# Editing an antibody Fv against a Bacteroidota translational machinery protein

The target was a translational machinery protein from a Bacteroidota bacterium.

Target sequence, possibly a single domain: MKKQVGVWIDHRKAIIVRVRDDVEEIHSITSDVEKHARYAGGEPEDRRDHRFTNHLNAYYDKVISFLQDADAILILGPGEAKGEFEKRLLAEPFGAVIVGVETADKMTYHDIAAKVREYFLVSHEDIRHSNEE

Starting Fv, numbered sequentially along each chain: VH: DVQLQESGPSLVKPSQTLSLTCSVTGDSVNLRVWSWIRKFPGNRLEYMGYVRYDGTTYYNPSLKSRISITRDTSKNQYYLDLNSVTTEDTATYYCANGNGDYWGQGTLVTVSA VL: DIVLTQSPATLSVTPGNSVSLSCRASQSIESRLHWYQQKSHESPRLLIKFASYPQSGIPSRFSGSGSGTDFTLSINSVETEDFGMYFCQQAEDLPLTFGGGTKLEIK

Co-folded model of the target and the binder:
């Protein structure tokens, strides 16, 4: 598998790390969901919930738009966003293999890149051995 | 480069099963999502269904128990079976990857007595 | 099922002019709308995913906008190679559905 991607995600931002031989590409996507949630006071709760969900889904879809050429995806995050994102990703006939969904506290870009690289070295060894035979 | 190619009969009689093959090169059918889409006379497109890398399938409810999508990883192919066809199933059939960025050339299947 | 209504059915344009193609959904699909081009005797070609994100290799004259129920594909300075059919497709809810298409033809 050639294009391996890690996504660290919470409700505020997503960090997309593309792993290549000796070069990494890093993208950061910021959510505006918490801004809208804070400024939505005075509305009925179910209307605020629909607005909040719509902004989260738009944010998740924006992240997914950066993943269209990925072969394998590792999803990381500290809270509920990683599972919500996985569910959103799988609701479409999206072609990349989700190799894992793991809890990870806030990390630096460097730490995320290192974790993604480490994870895919293990997966790659299994896949390379199988393909070479 | 990923390439997809449909093959199968161009003419099928009513009540028979339409069986098509999609041959994939440059990628593995055991990875990704692999889809069948058809285009009717008059340019109407219908998403028929797909098979996912984990073996799960989705089928359009309009096709319900008539449709089956399967894979053969040793041949790097995936298949469409559509049972009990009628003339309303006359269409150009496309295989495509789930992302929609690679399509076969399409094969016209006519259902006629 | 979510119905996608494309308008106009046919759009005649002189090369060099700009056009906008409309796709309207019967219910909100948020941003989960994709645009395809299909020329005569060719397979569909994916142009835009998620309303506004061009695919790799798509000319910059193509752009998409909209959310909810109203979506637009814009082509700035139409070129002769752009003539053909354009389809929208929604990916918010099953079954996945396509619009009826807009034919872009030379004026």
């Amino acid at each position: 598998m050639k294009k391996q991607v890690g996504v660290w995600i919470d409700h505020r931002k997503a960090i997309i790390v593309r792993v290549r031989d000796d070069v990494e590409e890093i993208h950061s996507i910021t959510s505006d969901v918490e801004k809208h949630a804070r400024y939505a006071g005075g509305e009925p709760e179910d209307r605020r919930d629909h607005r909040f969900t719509n902004h989260l889904n738009a944010y998740y879809d924006k992240v997914i738009s950066f993943l269209q050429d990925a072969d394998a995806i590792l999803i990381l995050g500290p809270g509920e966003a990683k599972g919500e994102f996985e569910k959103r990703l799988l609701a479409e006939p999206f072609g990349a293999v989700i190799v894992g969904v793991e809890t990870a506290d806030k990390m630096t870009y460097h730490d995320i890149a290192a974790k993604v690289r480490e994870y895919f070295l293990v997966s790659h060894e299994d896949i390379r051995h199988s393909n070479e035979e | 480069d990923v390439q997809l190619q449909e093959s199968g009969p161009s003419l099928v009689k009513p009540s028979q099963t339409l069986s098509l093959t999609c041959s994939v090169t440059g990628d593995s059918v055991n990875l990704r999502v692999w889809s069948w889409i058809r285009k009717f006379p008059g340019n109407r497109l219908e998403y028929m269904g797909y098979v996912r890398y984990d073996g799960t399938t989705y089928y359009n409810p309009s096709l319900k128990s008539r449709i089956s999508i399967t894979r053969d990883t040793s041949k790097n192919q995936y298949y469409l079976d559509l049972n009990s066809v009628t003339t309303e199933d006359t269409a150009t059939y496309y295989c495509a990857n789930g992302n929609g960025d690679y399509w076969g050339q399409g094969t016209l299947v006519t259902v006629s007595a | 099922d979510i119905v996608l209504t494309q308008s106009p059915a046919t759009l005649s344009v002189t090369p060099g002019n700009s056009v906008s193609l409309s796709c309207r959904a019967s219910q909100s699909i948020e941003s989960r709308l994709h645009w395809y081009q299909q020329k005569s005797h060719e397979s569909p070609r994916l142009l835009i995913k998620f309303a506004s994100y061009p695919q790799s290799g798509i000319p910059s004259r193509f752009s998409g906008s909209g959310s909810g129920t109203d979506f637009t594909l814009s082509i700035n300075s139409v070129e002769t190679e752009d003539f053909g059919m354009y389809f929208c497709q929604q990916a918010e809810d099953l079954p996945l559905t396509f619009g009826g298409g807009t034919k872009l033809e030379i004026k």

All structures and binding outcomes described here were computed rather than measured.

## Variant 1: heavy Asn99→Ser

Heavy Asn99→Ser, in CDR-H3, was expected to reduce affinity relative to the starting design, which served as the first template. The asparagine had made a hydrogen bond to the backbone of target Gln68, whereas serine only grazed target Gln68 and Pro93. Serine is also polar, but it was probably too short to bridge the same gap. Light Phe50 lost its packing against target Glu92 as well, and the edit was dropped.

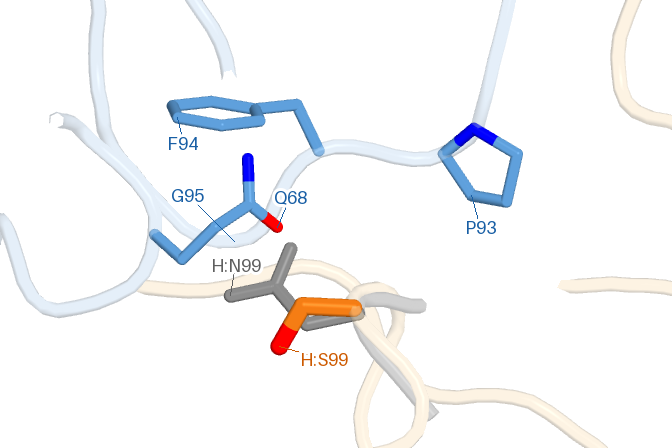
Heavy Asn99→Ser, with the old side chain in gray, the new one in orange, and target Gln68, Pro93, Phe94 and Gly95 in blue. Only one of the repeated predictions is pictured each time, with dashes for its possible hydrogen bonds; the text counts only contacts that most of the models share.

## Variant 2: light Arg32→Val

Light Arg32→Val, in CDR-L1, was predicted to be strongly deleterious. The arginine had formed salt bridges with target Asp61 and Glu92. Despite their like charges, it had also rested against target Arg88 and hydrogen-bonded to its backbone.

With valine, the Fv could not be placed reliably on the target. A short hydrocarbon side chain offers neither charge nor hydrogen bonds to those acidic residues, which likely explains the loss. The template was unchanged.

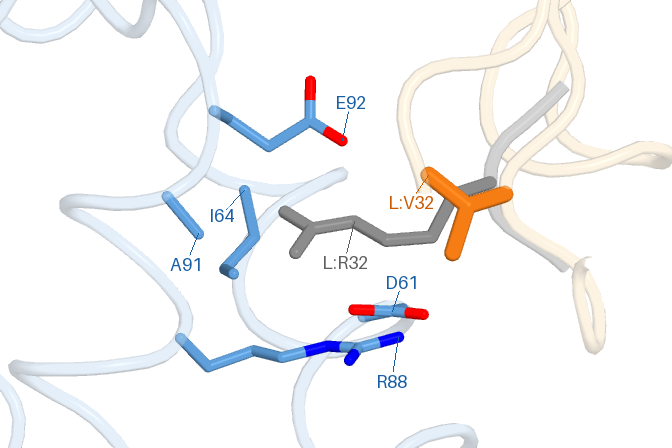
Light Arg32→Val beside target Asp61, Arg88 and Glu92.

## Variant 3: heavy 33, 52 and 53, light 49

Heavy Val33→Thr, Arg52→Ala and Tyr53→Ser, together with light Lys49→Arg, made the modelled interaction much weaker. In the template, heavy Val33 lay against target Pro93 and heavy Tyr53 against target Val97, while heavy Arg52 made only glancing contact. Light Lys49, a framework residue, touched target Gln68 and formed a salt bridge with target Glu92.

Threonine may have put an unwelcome hydroxyl beside the nonpolar proline ring, but no dependable structure emerged and no single edit could be blamed. None was kept.

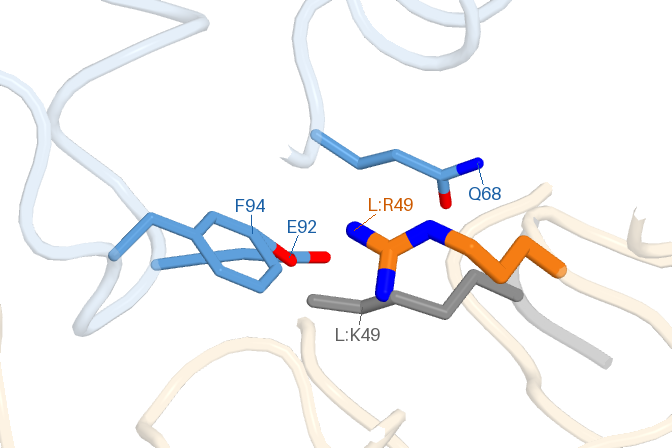
Light Lys49→Arg with target Gln68, Glu92 and Phe94.

## Variant 4: heavy 98, light 31, 32 and 53

Combining heavy Gly98→Thr with light Ser31→Ala, Arg32→Lys and Tyr53→Pro was computed to be highly unfavorable. Light Ser31 had hydrogen-bonded to target Asp61, light Tyr53 had covered target Lys62 and Ser65, and heavy Gly98 had just reached target Pro93.

The new binding geometry was uncertain. Alanine lacks the hydroxyl, proline lacks the aromatic face, and lysine keeps arginine's charge without its broad hydrogen-bonding group. Together they may have loosened the hold on the target helix carrying Asp61. The template stayed.

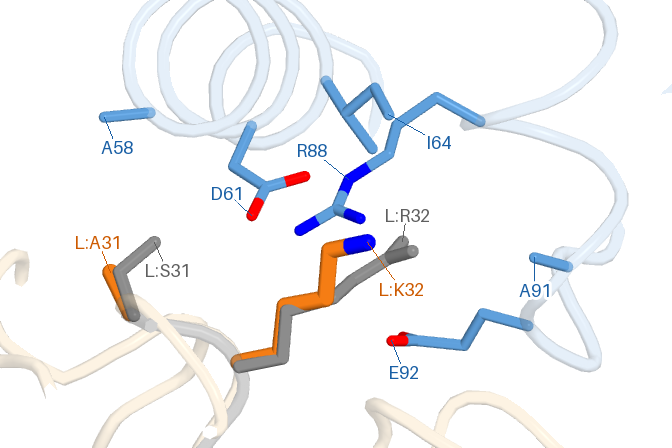
Light Arg32→Lys and Ser31→Ala, laid onto the template's pose, near target Asp61, Arg88 and Glu92.

## Variant 5: light Phe50→Leu

With light Phe50→Leu in CDR-L2, the modelled interaction got weaker. The phenylalanine ring had spanned target Asp61, Ile64, Ser65 and Glu92. Leucine held on to target Asp61 and Ile64 only, and the hydrogen bond from light Ser31 to target Asp61 disappeared. Hydrophobicity alone seemed insufficient here, where a broad, flat ring could cover more surface. Phenylalanine was retained.

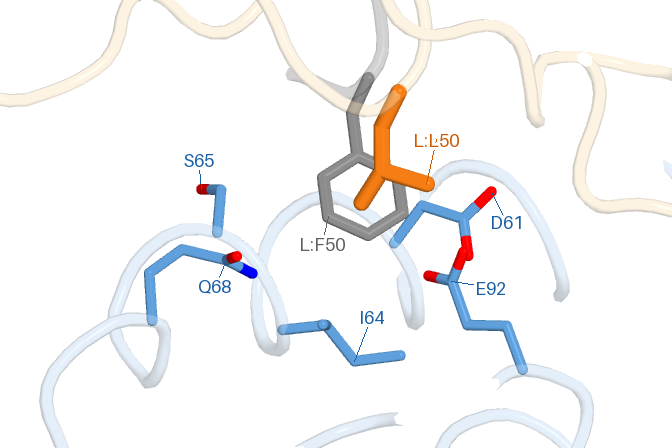
Light Phe50→Leu against target Asp61, Ile64, Ser65 and Glu92.

## Variant 6: heavy 50 and 98, light 50 and 92

Heavy Tyr50→His and Gly98→Tyr, plus light Phe50→Asn and Glu92→Thr, were expected to reduce affinity sharply. Heavy Tyr50 had leaned on target Pro93, and light Glu92 had formed a salt bridge with target Arg88.

No convincing complex was predicted. The edits removed that charge pair and the light Phe50 ring while adding bulk to CDR-H3, and any of these could have contributed. The set was discarded.

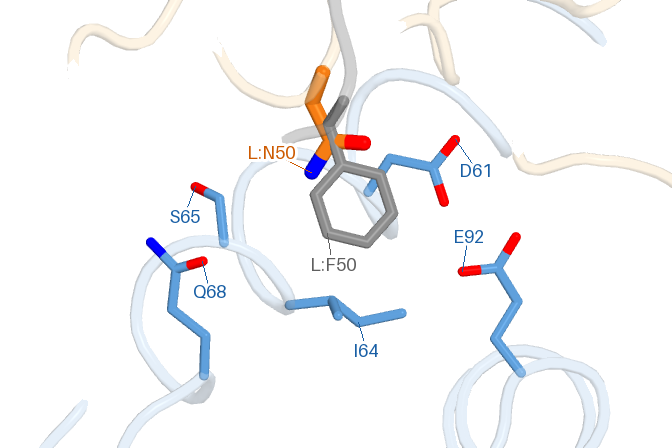
Light Phe50→Asn with target Asp61, Ile64, Ser65 and Glu92.

## Variant 7: heavy 53 and 98, light 49 and 50

The combination of heavy Tyr53→Asn and Gly98→Asp with light Lys49→Tyr and Phe50→Arg was predicted to be severely deleterious. Light Lys49 and Phe50 had both met target Glu92, one through charge and the other through packing.

Exchanging their basic and aromatic characters may have spoiled both contacts, and the new aspartate may have brought a charge close to target Pro93. Without a trustworthy pose, these remained guesses. The template did not change.

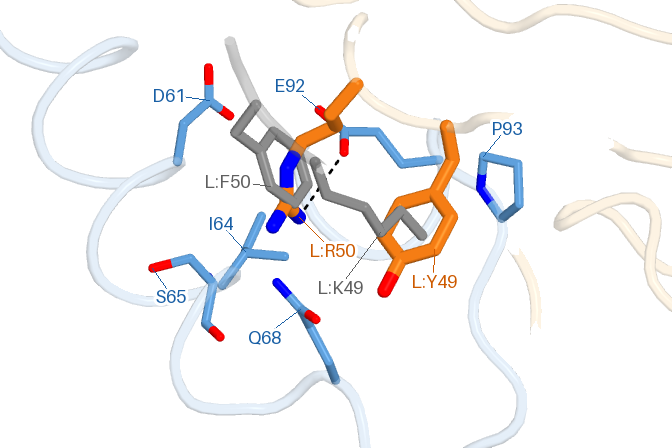
Light Phe50→Arg and Lys49→Tyr near target Asp61, Ile64, Gln68 and Glu92.

## Variant 8: heavy 31, 32 and 53, light 96

Heavy Leu31→Trp, Arg32→Asn and Tyr53→Leu, along with light Leu96→Val, greatly weakened the modelled interaction. Heavy Leu31 had touched target Met1, heavy Arg32 had held target Asp71 through a salt bridge and a hydrogen bond to its backbone, and light Leu96 had flanked target Pro93.

The variant's placement was unresolved. Neutral asparagine cannot supply a salt bridge, and valine reaches less far than leucine, so several losses may have added up. Nothing was carried forward.

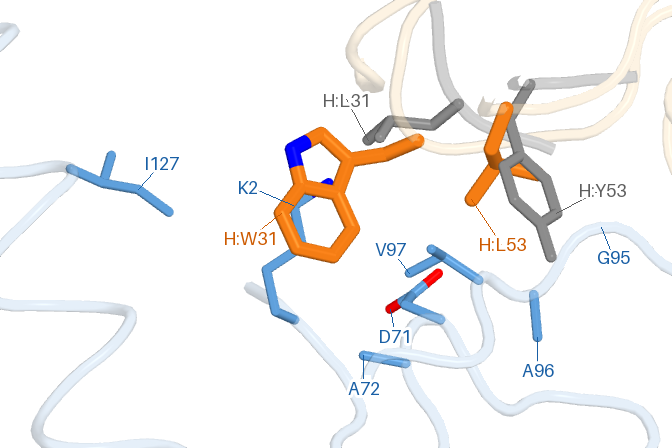
Heavy Tyr53→Leu and Leu31→Trp among target Lys2, Asp71, Gly95 and Val97.

## Variant 9: heavy 32 and 98, light 32 and 92

Heavy Arg32→Asn and Gly98→Ser, with light Arg32→Lys and Glu92→Gln, were computed to be very unfavorable. These fairly mild-looking edits altered the partners of target Asp61, Asp71, Arg88 and Glu92 all at once. Disrupted charge pairing was a plausible cause, although the predicted complex was too uncertain to show it. The template was kept.

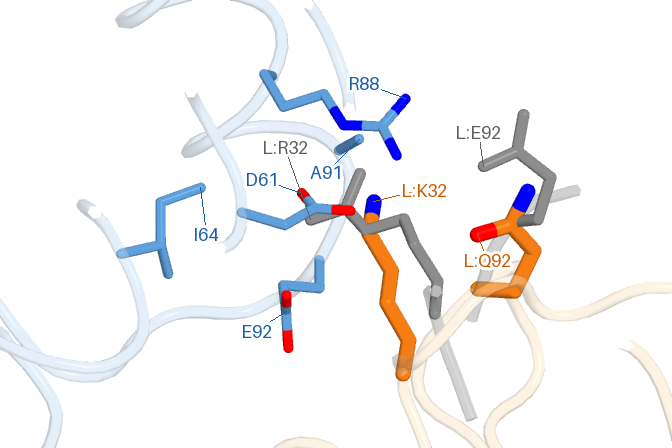
Light Arg32→Lys and Glu92→Gln beside target Asp61, Arg88 and Glu92.

## Variant 10: heavy 33, 52 and 98, light 91

After heavy Val33→Thr, Arg52→Trp and Gly98→Tyr and light Ala91→Tyr, predicted affinity fell steeply. The original residues all bordered the target stretch from Leu90 to Pro93, though only heavy Val33 made firm contact.

A faint contact does not necessarily mean spare room, and the added aromatic rings may have crowded this stretch or the Fv's own loops. No reliable binding mode was found, and the edits were set aside.

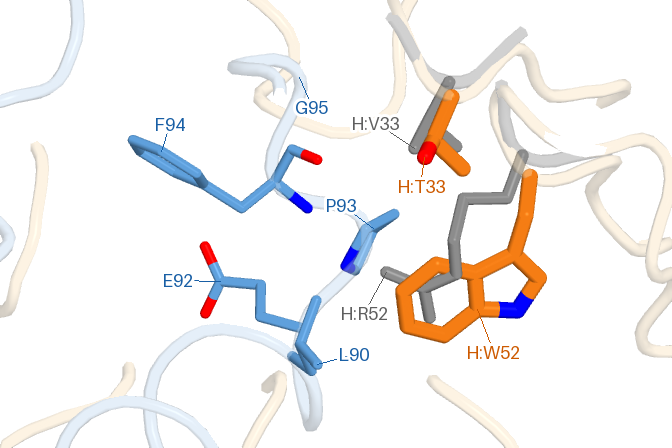
Heavy Arg52→Trp and Val33→Thr, overlaid on the template's pose, with target Leu90, Glu92, Pro93 and Phe94.

## Variant 11: light Gln55→Leu

Light Gln55→Leu, in CDR-L2, was expected to enhance affinity. Both side chains only brushed target Gln68, so direct contact did not explain the gain.

The new interactions were on the other chain. Heavy Val33 gained packing against target Gly95, while heavy Asp101 and the backbone of heavy Asn99 formed hydrogen bonds to target Gln68. Replacing a polar neighbor with leucine may have encouraged that target side chain to engage CDR-H3. This variant became the template.

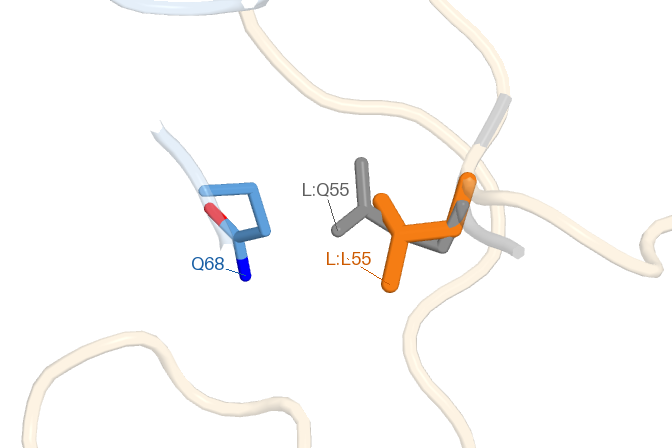
Light Gln55→Leu next to target Gln68.

## Variant 12: heavy Leu31→Phe

Heavy Leu31→Phe, in CDR-H1, was predicted to be deleterious relative to the new template. There, the leucine only skimmed target Val97. Phenylalanine settled against target Met1, and heavy Asn99 gained contact with target Phe94, but heavy Arg32 lost its packing on target Asp71. That loss may have outweighed the additions, since contact with a chain terminus, which is often mobile, can be worth little. Leucine stayed.

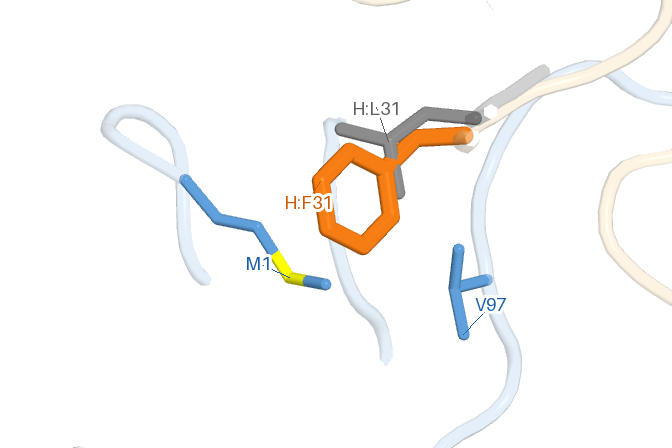
Heavy Leu31→Phe with target Met1 and Val97.

## Variant 13: heavy 31, light 53, 55 and 96

Heavy Leu31→Glu, joined by light Tyr53→Asn, Leu55→Pro and Leu96→Phe, left the modelled interaction far weaker. The edits removed the ring lying over target Lys62 and Ser65, enlarged a side chain beside target Pro93, and replaced the newly adopted leucine with a backbone-constraining proline. Lost packing, crowding or a distorted CDR-L2 could each have mattered, but there was no credible pose to distinguish them. Variant 11 remained the template.

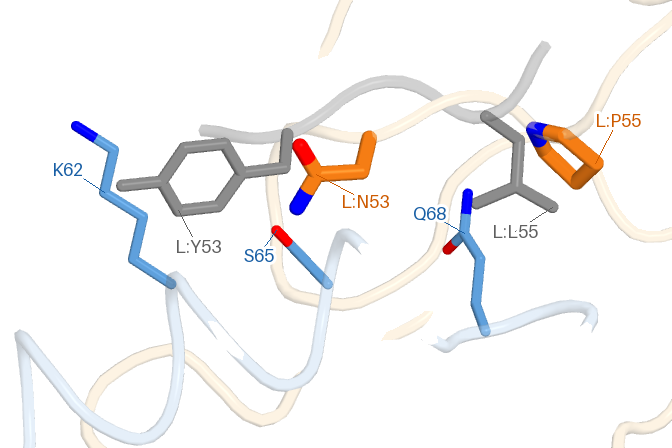
Light Tyr53→Asn and Leu55→Pro near target Lys62, Ser65 and Gln68.

## Variant 14: heavy 32 and 53, light 29 and 91

Heavy Arg32→Lys and Tyr53→Asn, combined with light Ile29→Val and Ala91→Ser, were computed to be favorable. Heavy Lys32 kept the salt bridge to target Asp71, gave up a hydrogen bond to the backbone of target Ala70, and added packing against target Gly95. In CDR-L3, light Ser91 hydrogen-bonded to target Glu92, which alanine had merely rested against. Heavy Asn53 lost the tyrosine's packing on target Val97, and light position 29 had no consistent target contact before or after.

Elsewhere, heavy Val33 reached target Phe94, and heavy Arg52 hydrogen-bonded to the backbone of target Leu90. In exchange, light His34 and Lys49 lost hydrogen bonds to target Glu92 and Gln68, respectively, and heavy Asp27 came near the like-charged target Asp71.

No edit could be credited alone, although the result suggested that heavy Tyr53→Asn had not been the main problem in variant 7. All four edits were kept.

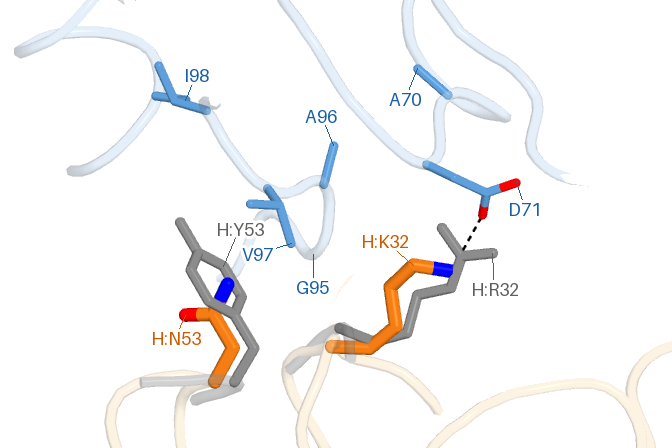
Heavy Arg32→Lys and Tyr53→Asn with target Ala70, Asp71, Gly95 and Val97.

## The final design and what the predictions favored

Variant 14 was the best overall, with predicted affinity much improved over the start. It carried heavy Arg32→Lys and Tyr53→Asn, and light Ile29→Val, Gln55→Leu and Ala91→Ser.

Final sequence: VH: DVQLQESGPSLVKPSQTLSLTCSVTGDSVNLKVWSWIRKFPGNRLEYMGYVRNDGTTYYNPSLKSRISITRDTSKNQYYLDLNSVTTEDTATYYCANGNGDYWGQGTLVTVSA VL: DIVLTQSPATLSVTPGNSVSLSCRASQSVESRLHWYQQKSHESPRLLIKFASYPLSGIPSRFSGSGSGTDFTLSINSVETEDFGMYFCQQSEDLPLTFGGGTKLEIK

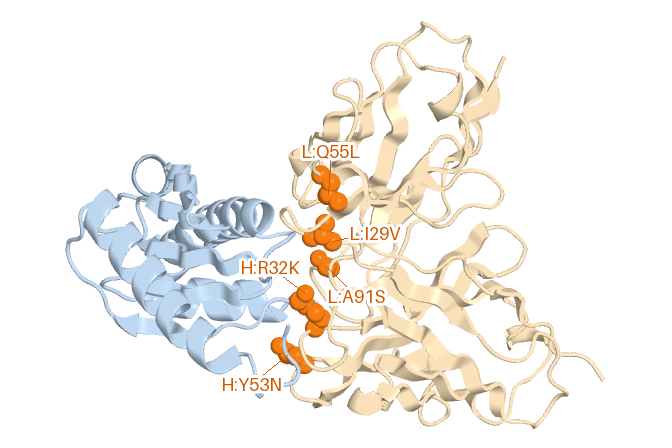
The final complex, with the target in pale blue, the binder in pale orange, and side chains that differ from the start as orange spheres.

Across target Asp61 and Glu92, the predictions favored a long, positive side chain at light 32 and an aromatic ring at light 50. Near target Gln68, they preferred asparagine to serine at heavy 99, and leucine to glutamine at light 55. Single edits supported each of these choices.

Other preferences rested on contacts and grouped edits. Target Asp71 paired with a positive residue at heavy 32, target Arg88 with acidic residues at light 30 and 92, and target Glu92 with a small hydrogen-bond donor at light 91. Target Pro93 sat among heavy Val33, heavy Tyr50 and light Leu96, while light Tyr53 covered target Lys62 and Ser65.

The predictions argued against shrinking the central side chains or neutralizing the salt bridges. They also disfavored extra bulk at heavy 31 and, less certainly, at light 91. Every variant that replaced heavy Gly98 fared much worse in the models, but always alongside other edits, so keeping that glycine remained a precaution.